Nanobody recognition of a DUF4440 domain-containing protein

The site on this DUF4440 domain-containing protein from sea urchins (Euechinoidea) posed a problem of mixed chemistry. Across a helix and neighbouring strands, nonpolar side chains lay among charged ones, and covering the former risked stripping water from the latter.

Target sequence: MACATSTNTGNDELDVSITEAIVQAHSMYDELYNSRQLEKMVDSIYAEDCCVMMEGRDVIRGRKELLELLCGFSKDPSHHRVESNAMEIREITAPGQRIYELGRYSFFDIPNTGRADGRHVIVWTRIGGKYFITLQSINPIT

Starting nanobody: QVQLQESGGGLVQAGGSLRLSCAASGNISLLPHMGWYRQAPGKEREFVAAIQHNGKTDYADSVKGRFTISRDNAKNTVYLQMNSLKPEDTAVYYCASGLDTYWGQGTQVTVSS

Predicted starting complex, target first:
């Protein structure tokens, strides 16, 4: 038995509550998106095998495809500035290995319309003590 | 399951103050967003104030500058400090969480002129 050489390597425990972790992830998302650090955002927030679904598009798979989308997407003035908020969280698997979130987002400073709102469902997966998005469905509000 | 219990309502004269509390119990680590709504007789329920787990707040225009929402994450409690109360603030005040999924039973606030 060789467990004596293990320290915190591979520890999947959170340093903070599940709610605090997800709220912090949204703050990081907004900060990195709004400062154009899109590669850092994708690498920090999304899992390598993430799936993102948007109405009218094929499924976006993985960080590379997502980053390519977001680079074009964020250049549109209607998607220039974002605020996102988790509204509700539910555990899928105990003790919070996978959770889902119901949330809201808004894009700001849009010419003529001012803002655009939407909702999303996000599945977060805990990997190495940190949550990453593994699935996201994005639902704009008309 | 999450349960929300309001307290602190009552009768107060115009210009007075009240502090409402909303204690959450159950699986409360999963409530990033909590808020207050109110409903006067014969009117639709309306938003009053909300607070995120990290302390970020939002207020209805009708209460800005008079009401303050706060939360104590260690006690799983959200507070609504209501100052400079007006008869128009008379309503049942409800605590809510999520996308309006969990609601308390409400606490009556009556402001006499």
């Amino acid at each position: 038995m060789a467990c004596a050489t293990s320290t915190n390597t591979g520890n999947d425990e959170l340093d903070v509550s599940i709610t605090e972790a997800i709220v912090q992830a949204h703050s990081m998302y907004d900060e990195l998106y709004n400062s154009r650090q899109l590669e850092k955002m994708v690498d920090s927030i999304y899992a390598e095998d993430c799936c993102v679904m948007m109405e009218g598009r094929d499924v976006i798979r993985g960080r590379k495809e997502l980053l390519e989308l977001l680079c074009g997407f964020s250049k549109d003035p209607s998607h220039h500035r974002v605020e996102s908020n988790a509204m509700e969280i539910r555990e899928i698997t105990a003790p919070g290995q996978r959770i889902y979130e119901l949330g809201r987002y808004s894009f700001f400073d849009i010419p003529n319309t001012g803002r655009a709102d939407g909702r999303h469902v996000i599945v977060w997966t805990r990997i190495g003590g940190k949550y990453f998005i593994t699935l996201q469905s994005i639902n704009p509000i008309t | 399951q999450v349960q929300l219990q309001e307290s602190g309502g009552g009768l107060v004269q115009a210009g007075g103050s009240l502090r409402l509390s909303c204690a959450a119990s159950g699986n409360i680590s999963l409530l990033p967003h909590m808020g207050w709504y109110r409903q006067a007789p014969g009117k639709e329920r309306e938003f009053v104030a909300a607070i995120q787990h990290n302390g970020k707040t939002d207020y209805a225009d009708s209460v800005k500058g008079r009401f303050t929402i706060s939360r104590d994450n260690a006690k799983n409690t959200v507070y609504l400090q209501m100052n400079s109360l007006k008869p128009e603030d008379t309503a049942v005040y409800y605590c809510a969480s999520g996308l309006d999924t969990y609601w308390g039973q409400g606490t009556q606030v009556t402001v006499s002129s």

All structures and binding outcomes were predictions drawn from modelled interfaces, not measurements. Numbering ran sequentially along each chain, without an antibody scheme.

Initially, the binder's CDR1 loop spanned target T19 and I89, CDR2 reached target V23 and N85, and CDR3 met target M87 and R104. Each mutant was compared with the parent sequence, the best design up to that point.

1. N54->D + G98->R + L99->I was computed against the parent sequence and came out negative for binding. Binder N54 had rested on target V23, G98 had grazed target M87 and E88, and L99 had covered target M87, L102 and R104. No reliable pose emerged, and the three effects could not be separated.

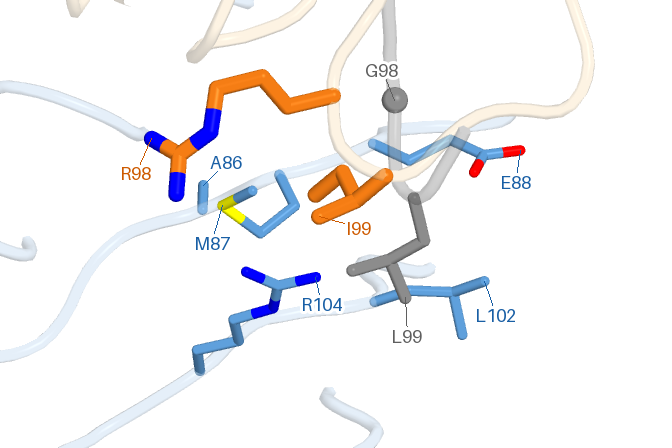
L99->I and G98->R overlaid on the parent pose near target M87, E88 and R104, with old side chains gray, new ones orange and target residues blue. In every panel, a dashed line is a polar contact in that particular model; the text goes by what most predictions agree on, which may be fewer bonds.

2. As for S29->V, the binder ended up with better predicted binding. Serine's backbone had hydrogen-bonded to target T19, whereas valine lay against target E88 and R90. Their charged tips sit on hydrocarbon stems, which probably suited a nonpolar neighbour. Binder Y102 also took over from T101 in bonding to target E88. The replacement was kept.

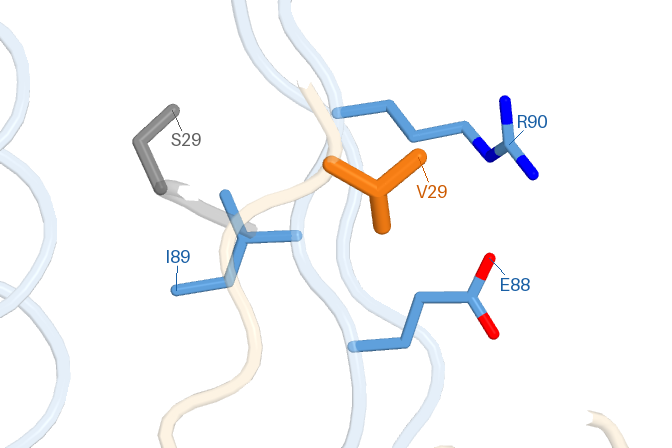
S29->V near target E88, I89 and R90, with the old binder overlaid on the new pose.

3. With V29->S + P32->L + H33->Y, the complex was predicted to form far less readily. Binder P32 had nestled among target T19, A86, M87 and I89, and H33 had touched target M87. Larger residues may have crowded this patch while serine gave up valine's gain, but no dependable structure showed this.

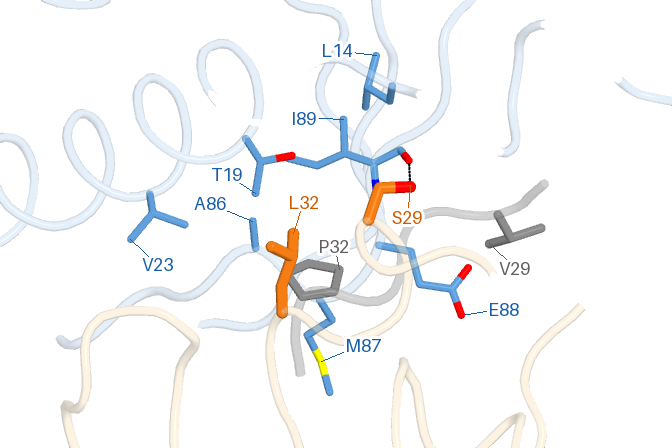
P32->L and V29->S near target T19, A86, M87 and I89.

4. Engineered into the parent sequence, V29->F + P32->I + H33->R greatly loosened modelled binding. The same contacts were at stake, and again the pose was uncertain. Added bulk, loss of proline's rigidity or a positive charge near target R104 could each have contributed.

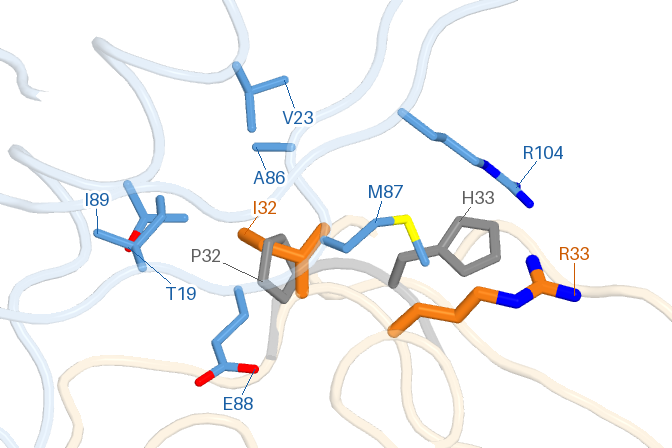
P32->I and H33->R near target T19, M87 and R104.

5. For G98->R alone, the computed binding outlook was strongly negative. Glycine had only brushed target M87 and E88, and the mutant could not be placed with confidence. The loop presumably needed the clearance or backbone freedom that comes with having no side chain.

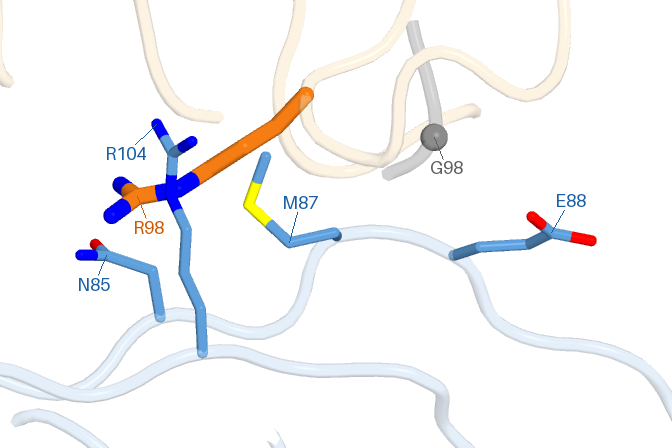
G98->R overlaid on the parent pose near target M87, E88 and R104.

6. Computed against the parent sequence, L31->I + K56->I + L99->I was strongly negative for binding. Binder L31 had scarcely met target M87, but K56 had formed a salt bridge with target E83, and L99 had covered target M87 and L102. Isoleucine cannot pair charges, and it branches closer to the backbone than leucine. Without a credible pose, either explanation remained conjecture.

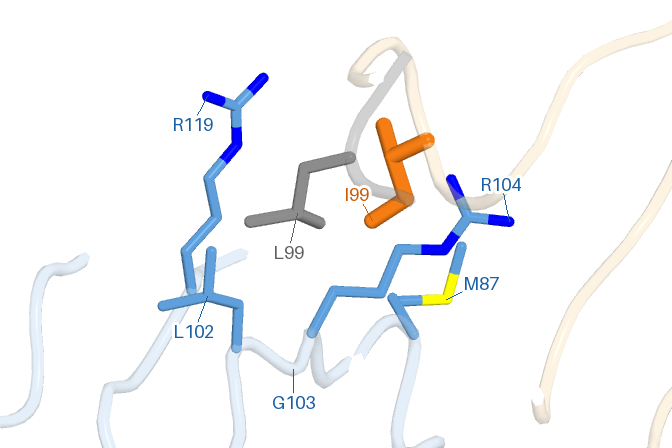
L99->I overlaid on the parent pose near target M87, L102 and R104.

7. With I28->E + V29->P + H53->F, the binder ended up with far better predicted binding. Isoleucine had lacked a steady partner, whereas glutamate leaned on target R90 and hydrogen-bonded to the backbone of target E91, despite their like charges. Proline retained valine's contacts, and phenylalanine added target V16 to histidine's partners, T19 and E20. The new bond, a stiffer loop and greater nonpolar burial may all have helped. The three replacements were carried forward together.

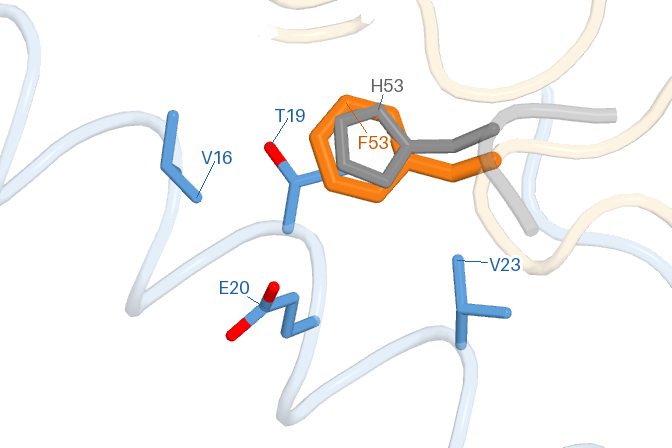
H53->F near target V16, T19, E20 and V23.

8. After P29->A + G98->R + T101->S, the complex was expected to form far less readily. Binder P29 had lain against target E88 and R90, and T101 had bonded to target E88. No trustworthy pose resulted. Arginine at binder position 98, already harmful alone, may have sufficed to explain the loss.

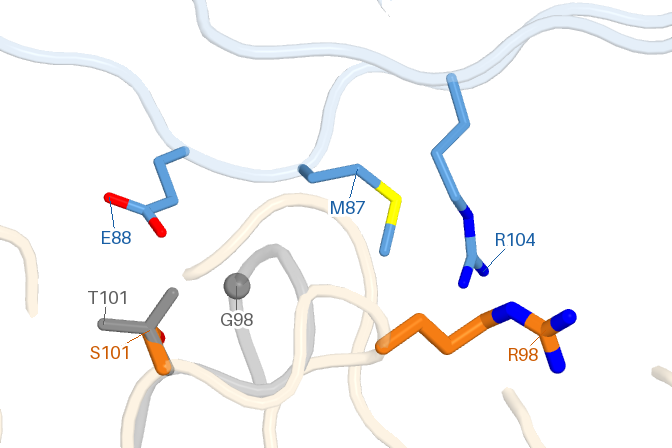
G98->R and T101->S overlaid on the parent pose near target M87, E88 and R104.

9. Introducing L30->I + Q52->D + L99->R greatly weakened predicted binding. The pose shifted: binder residue 30 left target D15, I18 and I89 for V16 and T19, losing its backbone bond to target I89. Aspartate lacked glutamine's bond to target N85, and arginine exchanged leucine's packing for a probably repulsive approach to target R104.

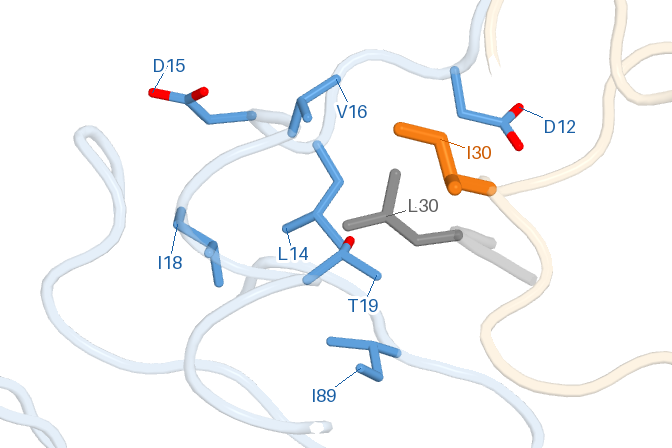
L30->I near target V16, I18, T19 and I89.

10. The predicted binding outlook for Q52->N was about neutral. The shorter amide kept the hydrogen bond to target N85 but lost touch with target V23. Binder P32 and F53 now met that valine, perhaps compensating. The parent sequence kept Q52.

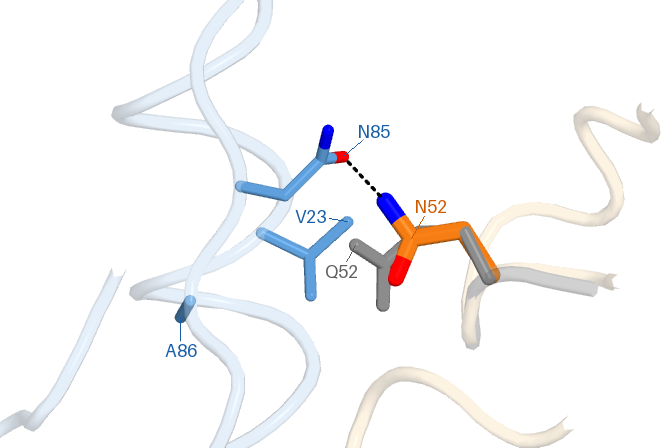
Q52->N near target V23, N85 and A86.

11. Set against the parent sequence, L31->F + G98->L + L99->D was computed to be strongly negative for binding. Binder L31 and G98 had only skimmed target M87 and E88. Extra bulk there, or a carboxylate against nonpolar target M87 and L102, could have been costly, though the pose was too uncertain to tell.

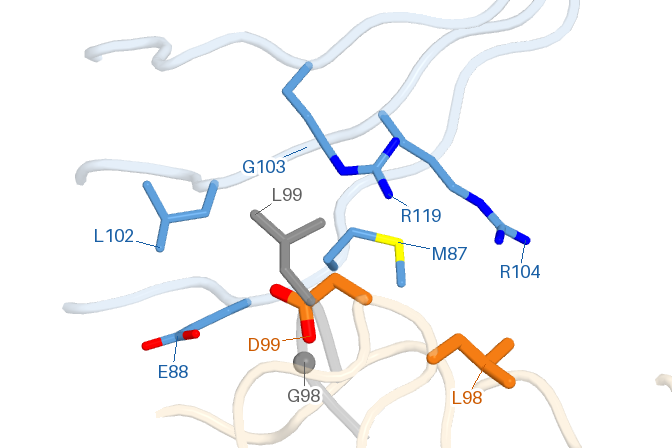
L99->D and G98->L near target M87, E88, L102 and R104.

12. As for L30->S + F53->Y + L99->E, predicted binding ended up far worse. Serine kept the backbone bond to target I89 and bonded to target T19, but lost leucine's packing. Tyrosine touched target V23 instead of V16. Glutamate retained the packing at binder position 99 and added salt bridges to target R104 and R119. The new ion pairs apparently could not repay lost nonpolar contact and the cost of dehydrating charges.

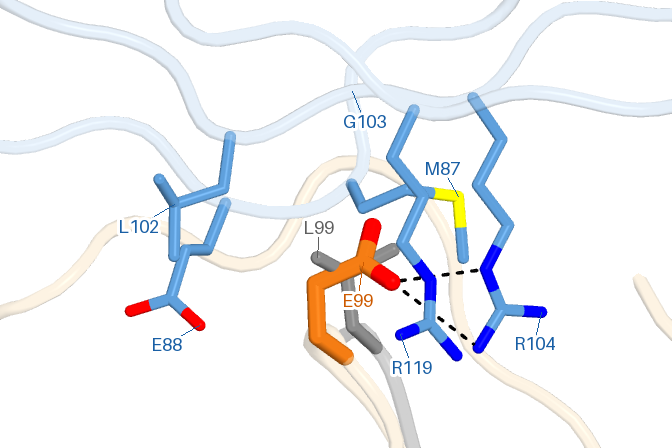
L99->E near target M87, L102, R104 and R119.

13. Given L30->V + F53->Y + T101->Y, the modelled complex formed less readily. Valine preserved the backbone bond to target I89 but not the packing against target D15, I18 and I89, suggesting that leucine's reach mattered. However, binder Y53 also lost target V16, and Y101 lacked threonine's bond to target E88, so no single cause was isolated.

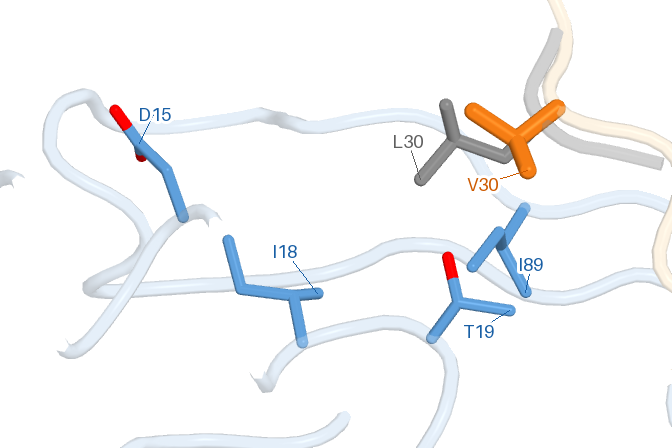
L30->V near target D15, I18, T19 and I89.

14. Built into the parent sequence, N54->F loosened predicted binding. Asparagine had touched target V23 and hydrogen-bonded to target S27. The ring spread over target E20, V23 and Q24 without that bond, and binder F53 lost target V16. Broader contact seemed a poor trade for a well-placed polar group.

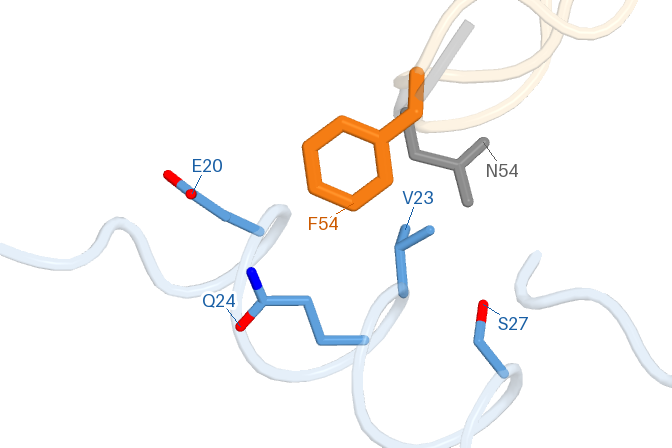
N54->F near target E20, V23, Q24 and S27.

15. For G98->D, the computed binding outlook was strongly negative. Glycine's light contact with target M87 and E88 gave way to an unresolved pose. Repulsion from target E88 was possible, but arginine had also fared badly, so size or backbone geometry was the likelier common cause.

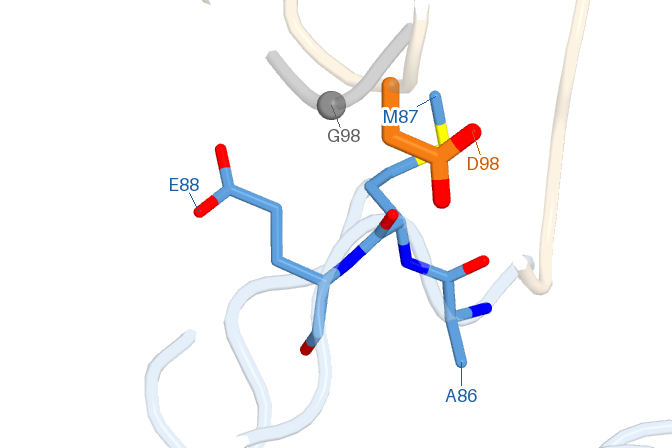
G98->D overlaid on the parent pose near target A86, M87 and E88.

16. Computed against the parent sequence, Q52->E was essentially flat for binding. Glutamate still bonded to target N85, while binder P32 took over the contact with target V23. Binder N54 lost its bond to target S27, and L99 its packing against target R104; the contacts did not explain why this cost so little. Q52 was retained.

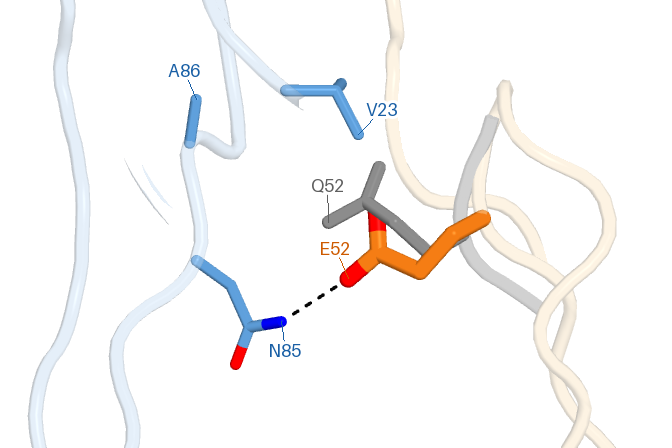
Q52->E near target V23, N85 and A86.

Mutant 7 ranked best overall, carrying I28->E + S29->P + H53->F relative to the start, with far better predicted binding and a confidently modelled interface.

Final sequence: QVQLQESGGGLVQAGGSLRLSCAASGNEPLLPHMGWYRQAPGKEREFVAAIQFNGKTDYADSVKGRFTISRDNAKNTVYLQMNSLKPEDTAVYYCASGLDTYWGQGTQVTVSS

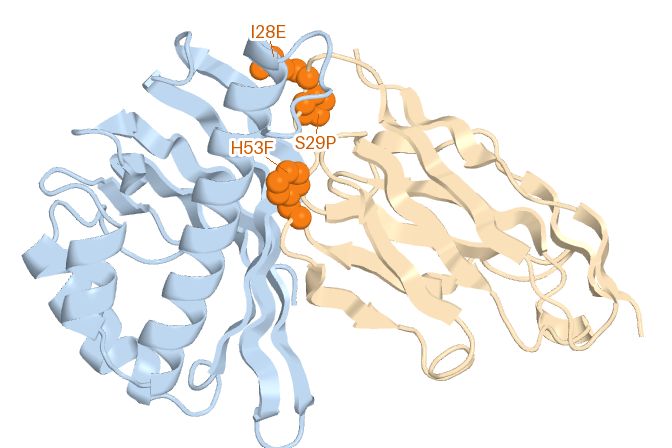
The final complex, with the target pale blue, the binder pale orange and side chains differing from the start as orange spheres.

In CDR1, the predictions favoured E28 and a compact nonpolar residue 29 beside target R90, L30 reaching target I18 and I89, and P32 and H33 over target M87. In CDR2, they favoured F53 on the target helix, a hydrogen-bonding residue 52 facing target N85, N54 bonded to target S27, and K56 paired with target E83. In CDR3, they favoured G98, L99 over target M87 and L102, and the hydroxyl-bearing T101 and Y102 facing target E88 and R90. Many of these preferences rested on combined replacements, and binder Y102 was never varied. The clearest things to avoid in the binder were replacing G98 and placing a bulky ring at 54; shortening L30, enlarging P32 or H33, and charging position 99 were also suspect.